Researcher: A lysine on a helix of the target, peptide methionine sulfoxide reductase MsrA from Bacillota, stands beside a hydrophobic patch where a 72-residue minibinder is modelled to sit.

The target sequence is: MAEAFRKATFAGGCFWCMVKPFDSYDGIESVISGYTGGHTENPTYKEVCSETTGHYEAVQITYNPEIFSYKQLVEIFWQQIDPTDAGGQFHDRGDSYRPAIFYHDESQKETAEESKAELQASGRFTKPITVDILPAQTFYPAEEYHQDYYKKNPFHYMMYHKGSGRAAFIKNNWGDNQDESK

The starting binder is: MSPREEQIERFIRMMYRFIERYLKYNPNATLADLLADIREIITLYAEHKGFSDEEVRRVMRRVRRRAERYFQ

Predicted starting complex, target first:
Amino acid sequence: MAEAFRKATFAGGCFWCMVKPFDSYDGIESVISGYTGGHTENPTYKEVCSETTGHYEAVQITYNPEIFSYKQLVEIFWQQIDPTDAGGQFHDRGDSYRPAIFYHDESQKETAEESKAELQASGRFTKPITVDILPAQTFYPAEEYHQDYYKKNPFHYMMYHKGSGRAAFIKNNWGDNQDESK
Amino acid sequence: MSPREEQIERFIRMMYRFIERYLKYNPNATLADLLADIREIITLYAEHKGFSDEEVRRVMRRVRRRAERYFQ
């Protein structure tokens, strides 16, 4: 049934902040917030936040590769994160907030590795690009409260996003209009 | 103080705390950067809560004045 659609999985810190840019493009069927990469089954938000599960906060994107390529998804992903920060993202510290790319097949792995090497070689960041490229594991959707958080709680999301340093980092490294258009 | 005035004062205090967090995690921000972000937040909240144009101007004036203290 989903043969025309593919999945992409990215961890970039707080998963509230990883939905908005992706969910606005043609060819993106869904962006689901969740947990992956750890060793426990069916984790809750509180369990993941306790840093005992090994899980990352992540988003899983269902997309049509005929309309929106995996390479484009990876390029957008780089623009949302500090790719030189292995201990978290912005004011969110800890293993569950580490950035990573979880590939679903060898083509995605190759594309992610090439894109990472290109980013490193570009000189845009002087520190090493430390984002792990890992095989995809079971993805556990987060609680409904967390889905599409920016639509449900736009005020709190905006305060969190601007107050965390993420918004400024994106602007300073990539310019205006990344995920902040209009 | 009326319920509306209490609501406005609570929001202003929330914005004061926001400024402190913002500057901690945005150490290279200019006053212009901060004021632009503040304006966006206040506009969104005011639309959600139905603040009048006069109430928005009062909130912005109070919050701008606090923000400016960090850049003197």

How do they meet?

Modeller: That lysine, target K162, forms salt bridges with D37 and E40 on the binder's second helix. The patch, target F155, M158 and M159, is covered by binder F11, M14 and F18 from the first helix and I41, L44 and Y45 from the second. All structures and binding outcomes here are computational estimates, and none has been measured.

Researcher: Take R21Y+E40Y+L44A. Binder R21 hydrogen-bonds to target H91, E40 lies against M158 and K162, and L44 covers F155 and M158. Which is predicted to bind more strongly, this variant or the start?

Modeller: The start, by a wide margin. The variant has no reliable modelled pose. Losing a salt bridge and shrinking a hydrophobic side chain could both hurt, but the effects can't be separated.

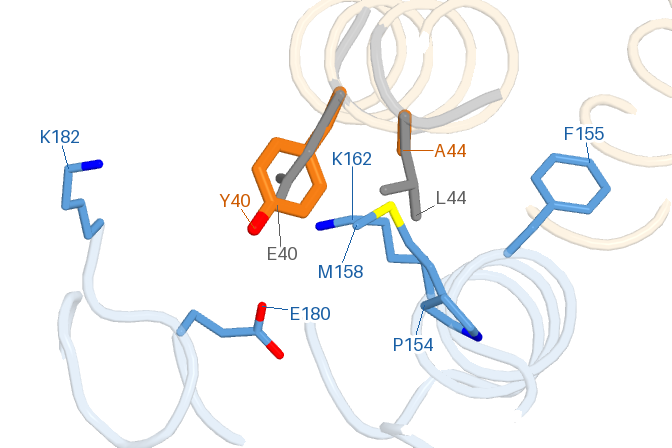
Binder E40Y+L44A is laid onto the earlier pose near target F155, M158 and K162, with old side chains gray, new ones orange and target residues blue. Here and below, any dashes link polar atoms that lie close in one sampled model; the text goes by what most predictions agree on, which may be fewer bonds.

Researcher: If R21I alone replaces that first-helix arginine and its hydrogen bond to target H91, would you expect a stronger or weaker binder?

Modeller: Neither; it looks comparable, so the start is kept. The isoleucine only grazes target G163, which suggests the hydrogen bond is dispensable.

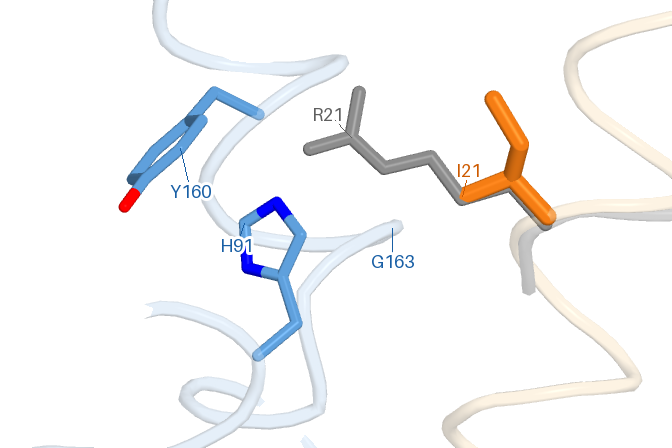
Binder R21I is shown with target H91, Y160 and G163.

Researcher: Binder F18 rests on target M159 and K162, while D37 and E40 pair with that lysine. What happens to binding with F18L+D37E+E40Y?

Modeller: It likely drops sharply, and the binder can't be placed with confidence. D37E keeps its charge but lengthens its reach, E40Y removes a charge, and F18L removes a ring. Any of these might disturb the fit around the lysine.

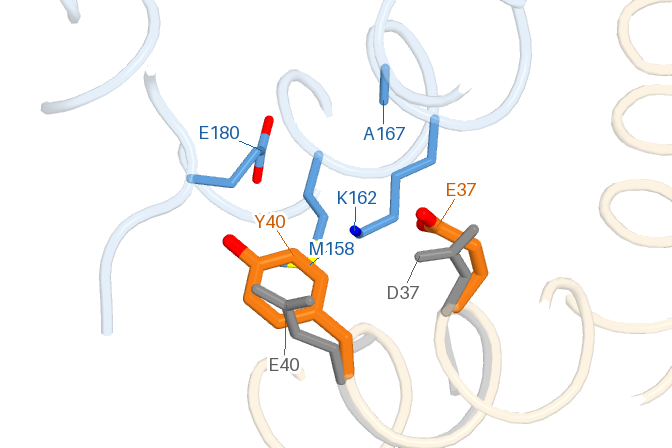
Binder D37E+E40Y is laid onto the earlier pose near target M158 and K162.

Researcher: E40I changes only the glutamate touching target M158 and K162. How does it rank against the start?

Modeller: The start is predicted to bind far more strongly, and the variant's pose is uncertain. Isoleucine could suit a methionine neighbour, but it can't pair with lysine's positive charge, so the lost salt bridge is a likely cause.

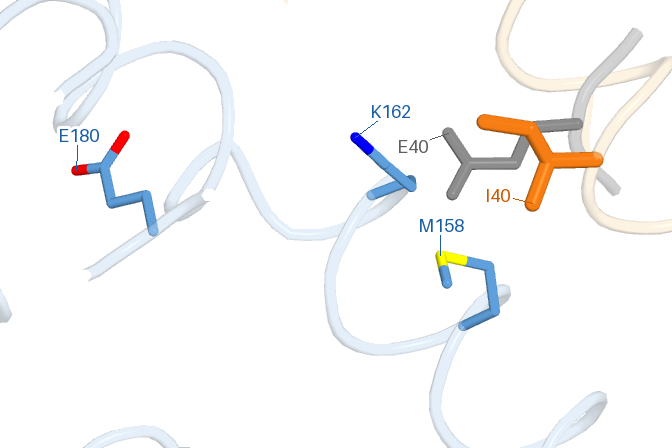
Binder E40I is shown with target M158 and K162.

Researcher: Binder H48, on the second helix, has no steady target contact. Would H48Q make a stronger or weaker binder?

Modeller: Stronger, by prediction, and it becomes the best design so far. Q48 lightly brushes target P154 and F155. A flexible, neutral amide may fit this edge of the patch better than a ring, though such faint contacts don't fully explain the gain.

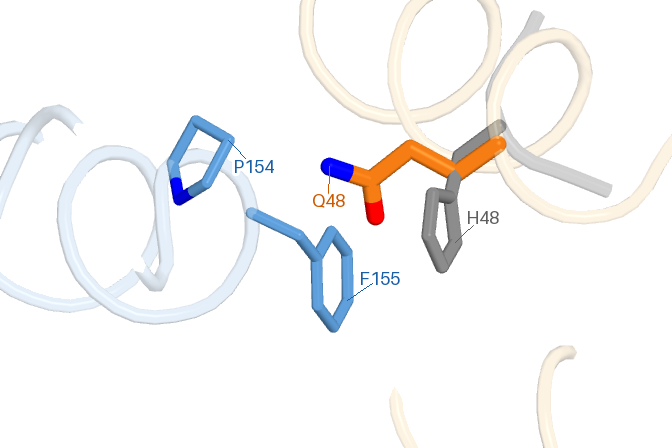
Binder H48Q is shown with target P154 and F155.

Researcher: With Q48 carried forward, what happens when E40M replaces the glutamate beside target M158 and K162?

Modeller: Binding likely falls a long way, with no dependable pose. Methionine is unbranched and comfortable in helices, so this points to the missing charge more than to isoleucine's awkward shape.

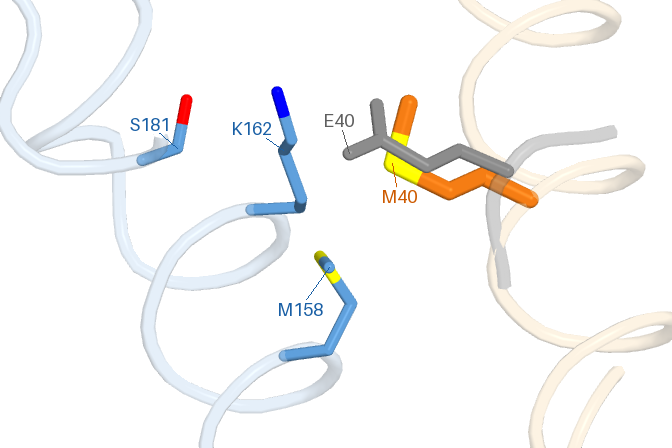
Binder E40M is shown with target M158 and K162.

Researcher: Binder Y25, late in the first helix, leans on target H91 and S164. Rank Y25S against the best design so far.

Modeller: The design with tyrosine is predicted to bind more strongly. Serine still touches target S164 and adds a hydrogen bond to the G163 backbone, but loses H91. The ring's broad contact seems worth more than that new bond.

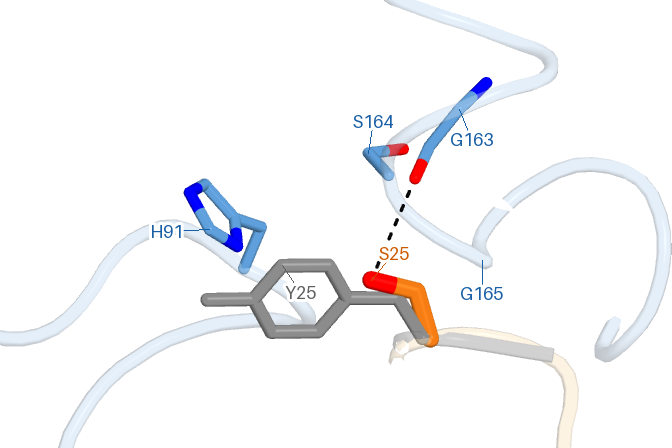
Binder Y25S is shown with target H91, G163 and S164.

Researcher: Binder M14 sits against target F155 and M159. Would you call M14L stronger or weaker?

Modeller: Neither; predicted binding is comparable, and M14 stays. Leucine reaches the same target residues, so either hydrophobic side chain appears to serve.

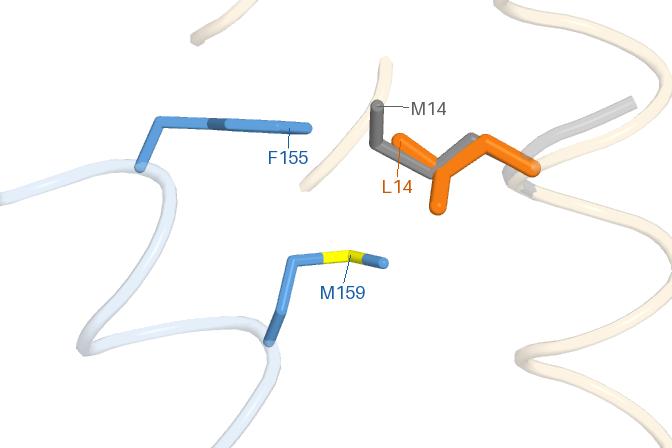
Binder M14L is shown with target F155 and M159.

Researcher: What happens with F18D+Y25K+E40W? Binder F18 currently touches target M159, K162 and G163, Y25 touches H91 and S164, and E40 pairs with K162.

Modeller: Binding likely goes down steeply, and no trustworthy pose emerges. Aspartate would put a charge against a methionine, while the tyrosine ring and the glutamate's salt bridge both go. Each is a plausible cost.

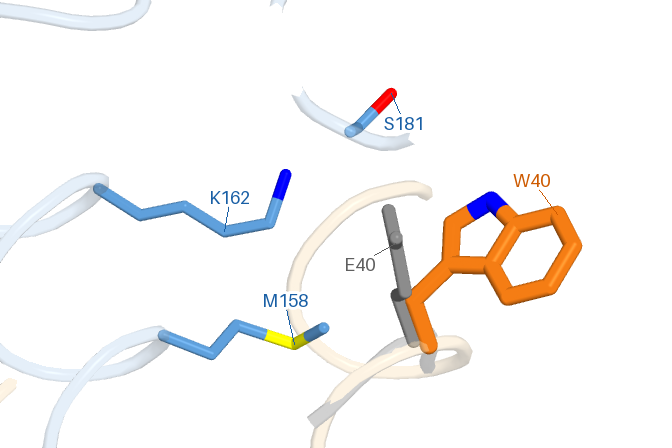
Binder E40W is laid onto the earlier pose near target M158 and K162.

Researcher: Consider M14Y+I41R+L44F. Binder I41 contacts target F155, M158, M159 and K162, flanked by M14 on F155 and M159 and by L44 on P154, F155 and M158. Which design ranks higher?

Modeller: The best design so far has much stronger predicted binding. The variant's contacts are unresolved, but arginine would bring positive charge into a hydrophobic patch beside a lysine, and the added rings may crowd it.

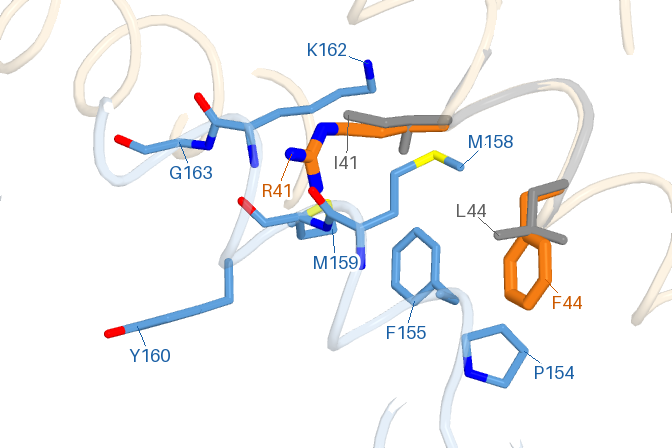
Binder I41R+L44F is laid onto the earlier pose near target F155, M158, M159 and K162.

Researcher: In the current design, binder R21 just brushes target H91 and G163, Y22 brushes K162 and G163, and E40 keeps its salt bridge. Is R21K+Y22M+E40Q stronger or weaker?

Modeller: Much weaker in the prediction, with no settled pose. Glutamine has nearly glutamate's shape without its charge, which fits a need for an acid there, although the other mutations may contribute.

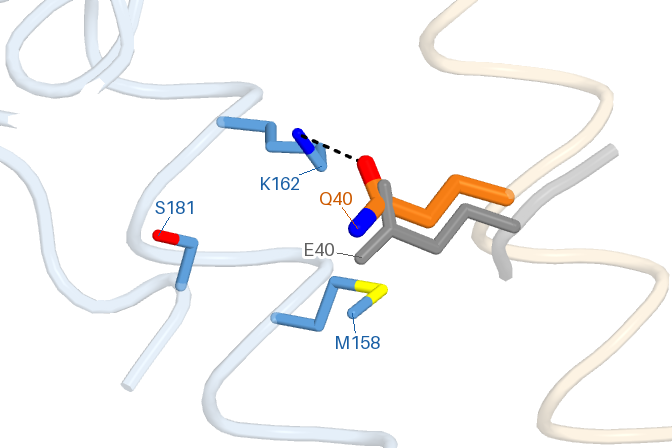
Binder E40Q is shown with target M158 and K162.

Researcher: What happens with I41W alone, at the binder position surrounded by target F155, M158, M159 and K162?

Modeller: Binding likely falls heavily, and the binder finds no convincing placement. Tryptophan is hydrophobic too, so its bulk is the probable problem in this enclosed spot.

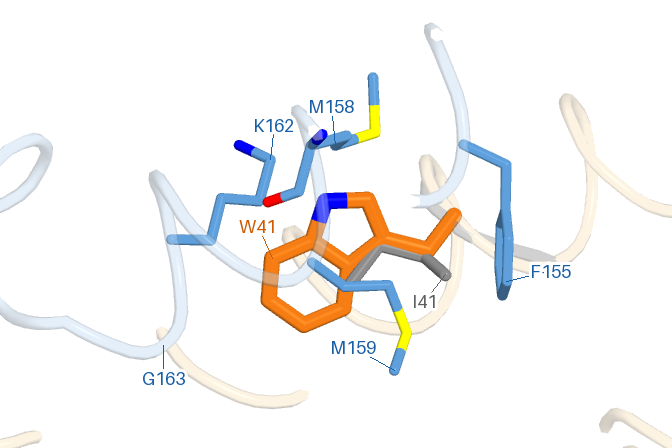
Binder I41W is laid onto the earlier pose among target F155, M158, M159 and K162.

Researcher: D33L+E40A+I41A changes second-helix D33, which grazes target K171, along with the glutamate on K162 and the isoleucine in the patch. How does it rank?

Modeller: The best design so far is predicted to bind far more strongly. Without a reliable pose I can only infer why: the alanines would remove a salt bridge and leave a hollow over the patch. The part played by D33L is unknown.

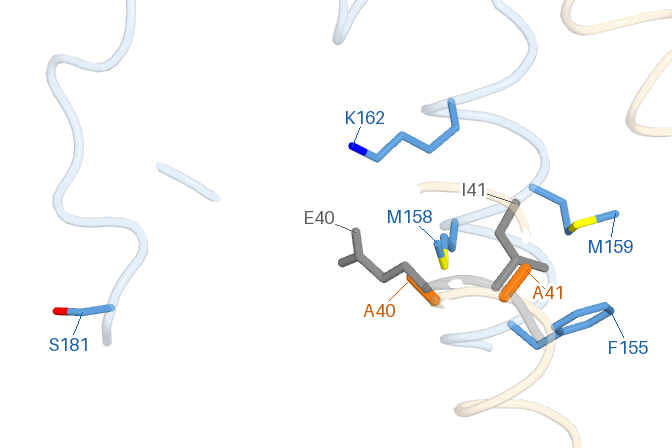
Binder E40A+I41A is shown with target F155, M158, M159 and K162.

Researcher: Binder F11 touches target F155, F18 touches M159, K162 and G163, and third-helix R57 has no steady contact. Would F11V+F18W+R57E be stronger or weaker?

Modeller: Stronger, as modelled, and all three mutations are carried forward. W18 keeps the old contacts and adds a hydrogen bond to the backbone of target M159, while V11 and E57 make no steady contact. Tryptophan has a ring NH that phenylalanine lacks, which is an appealing explanation, but no variant isolates it.

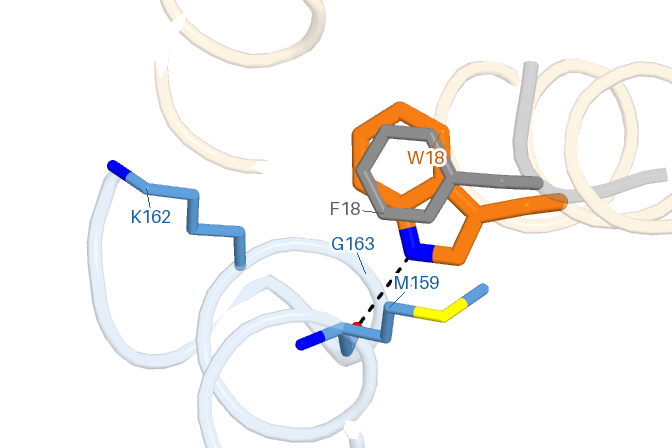
Binder F18W is shown with target M159, K162 and G163.

Researcher: What happens with W18V+R21T+Y25S? It replaces that tryptophan on target M159, K162 and G163, plus binder R21 and Y25, both now against target H91.

Modeller: Binding likely goes down a great deal, leaving no clear pose. Valine can supply neither tryptophan's surface nor its side-chain hydrogen bond, which may compound the cost seen with Y25S alone.

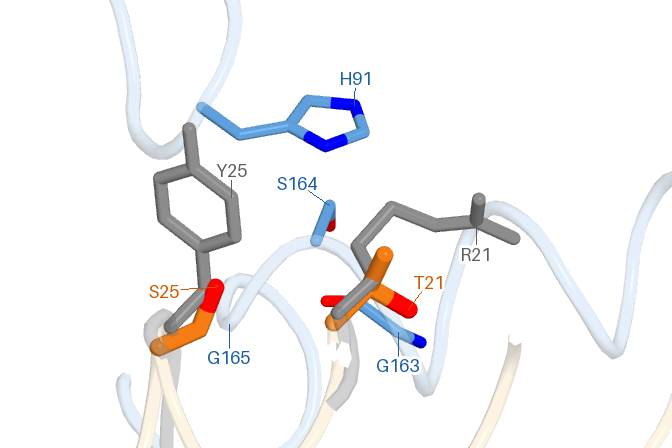
Binder R21T+Y25S is laid onto the earlier pose near target H91, G163 and S164.

Researcher: Rank Y25Q+D37V+L44G against the best design so far. Binder Y25 meets target H91 and S164, D37 pairs with K162, and L44 covers P154, F155 and M158.

Modeller: The existing design is far ahead in predicted binding, and the variant can't be positioned reliably. It gives up a ring, a salt bridge and a hydrophobic side chain at once, and glycine may loosen the second helix. No single mutation can take the blame.

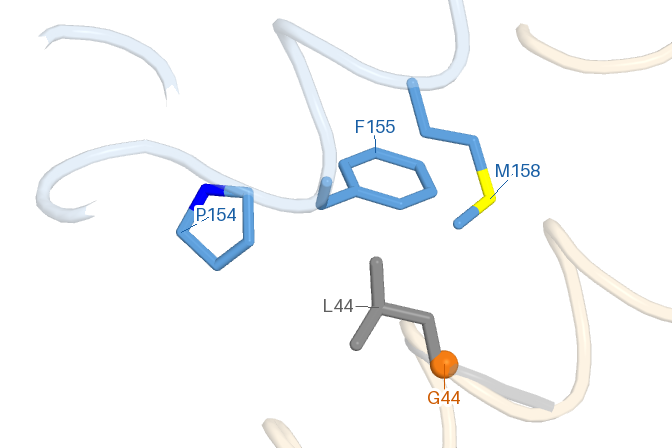
Binder L44G is laid onto the earlier pose near target P154, F155 and M158.

Researcher: Binder M1, at the chain's start, and first-helix R17 have no steady target contact, while L44 lies on target P154, F155 and M158. Would M1S+R17G+L44V be stronger or weaker?

Modeller: Stronger, by prediction, so these mutations are kept. V44 holds the same partners, S1 and G17 make no steady contact, and binder V11 now reaches target F155. A smaller residue at 44 might let the helices settle differently, but the contacts don't reveal which mutation is responsible.

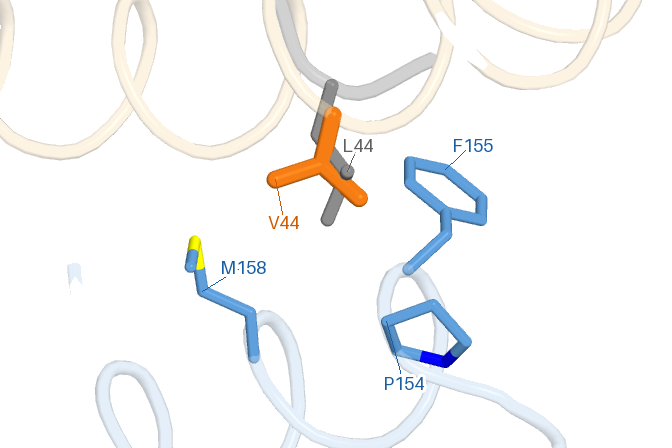
Binder L44V is shown with target P154, F155 and M158.

Researcher: Which design comes out best overall?

Modeller: The one carrying M1S+F11V+R17G+F18W+L44V+H48Q+R57E. Its predicted binding is far stronger than the start's, and its interface is modelled with confidence.

Its sequence is: SSPREEQIERVIRMMYGWIERYLKYNPNATLADLLADIREIITVYAEQKGFSDEEVERVMRRVRRRAERYFQ

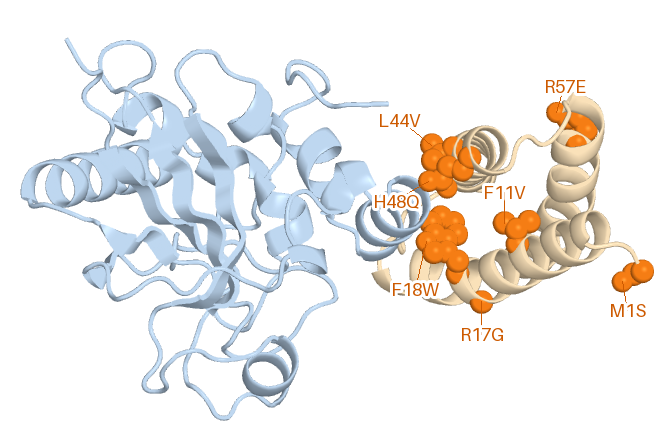
The whole final complex shows the target in pale blue and the binder in pale orange, with side chains that differ from the start as orange spheres.

Researcher: What does this target want from a binder?

Modeller: The predictions favor acids at binder positions 37 and 40 to pair with target K162. The evidence is firmest for E40, since D37 changes only alongside other mutations. Over target F155, M158 and M159, they favor moderately sized hydrophobic side chains: isoleucine at binder 41, methionine or leucine at 14, and, in the best combination, valine at 11 and 44, with Y45 also on F155.

Aromatic rings appear to suit binder positions 18 and 25, where tryptophan can hydrogen-bond to the target M159 backbone and tyrosine covers H91 and S164. At the edges, binder N26 hydrogen-bonds to the target K162 backbone, and glutamine is favored over histidine at 48, beside target P154. The predictions argue against removing the charge at binder 40, putting tryptophan at 41 or shrinking Y25 to serine. Less directly, they also discourage a charged or very small side chain at 18 or 41.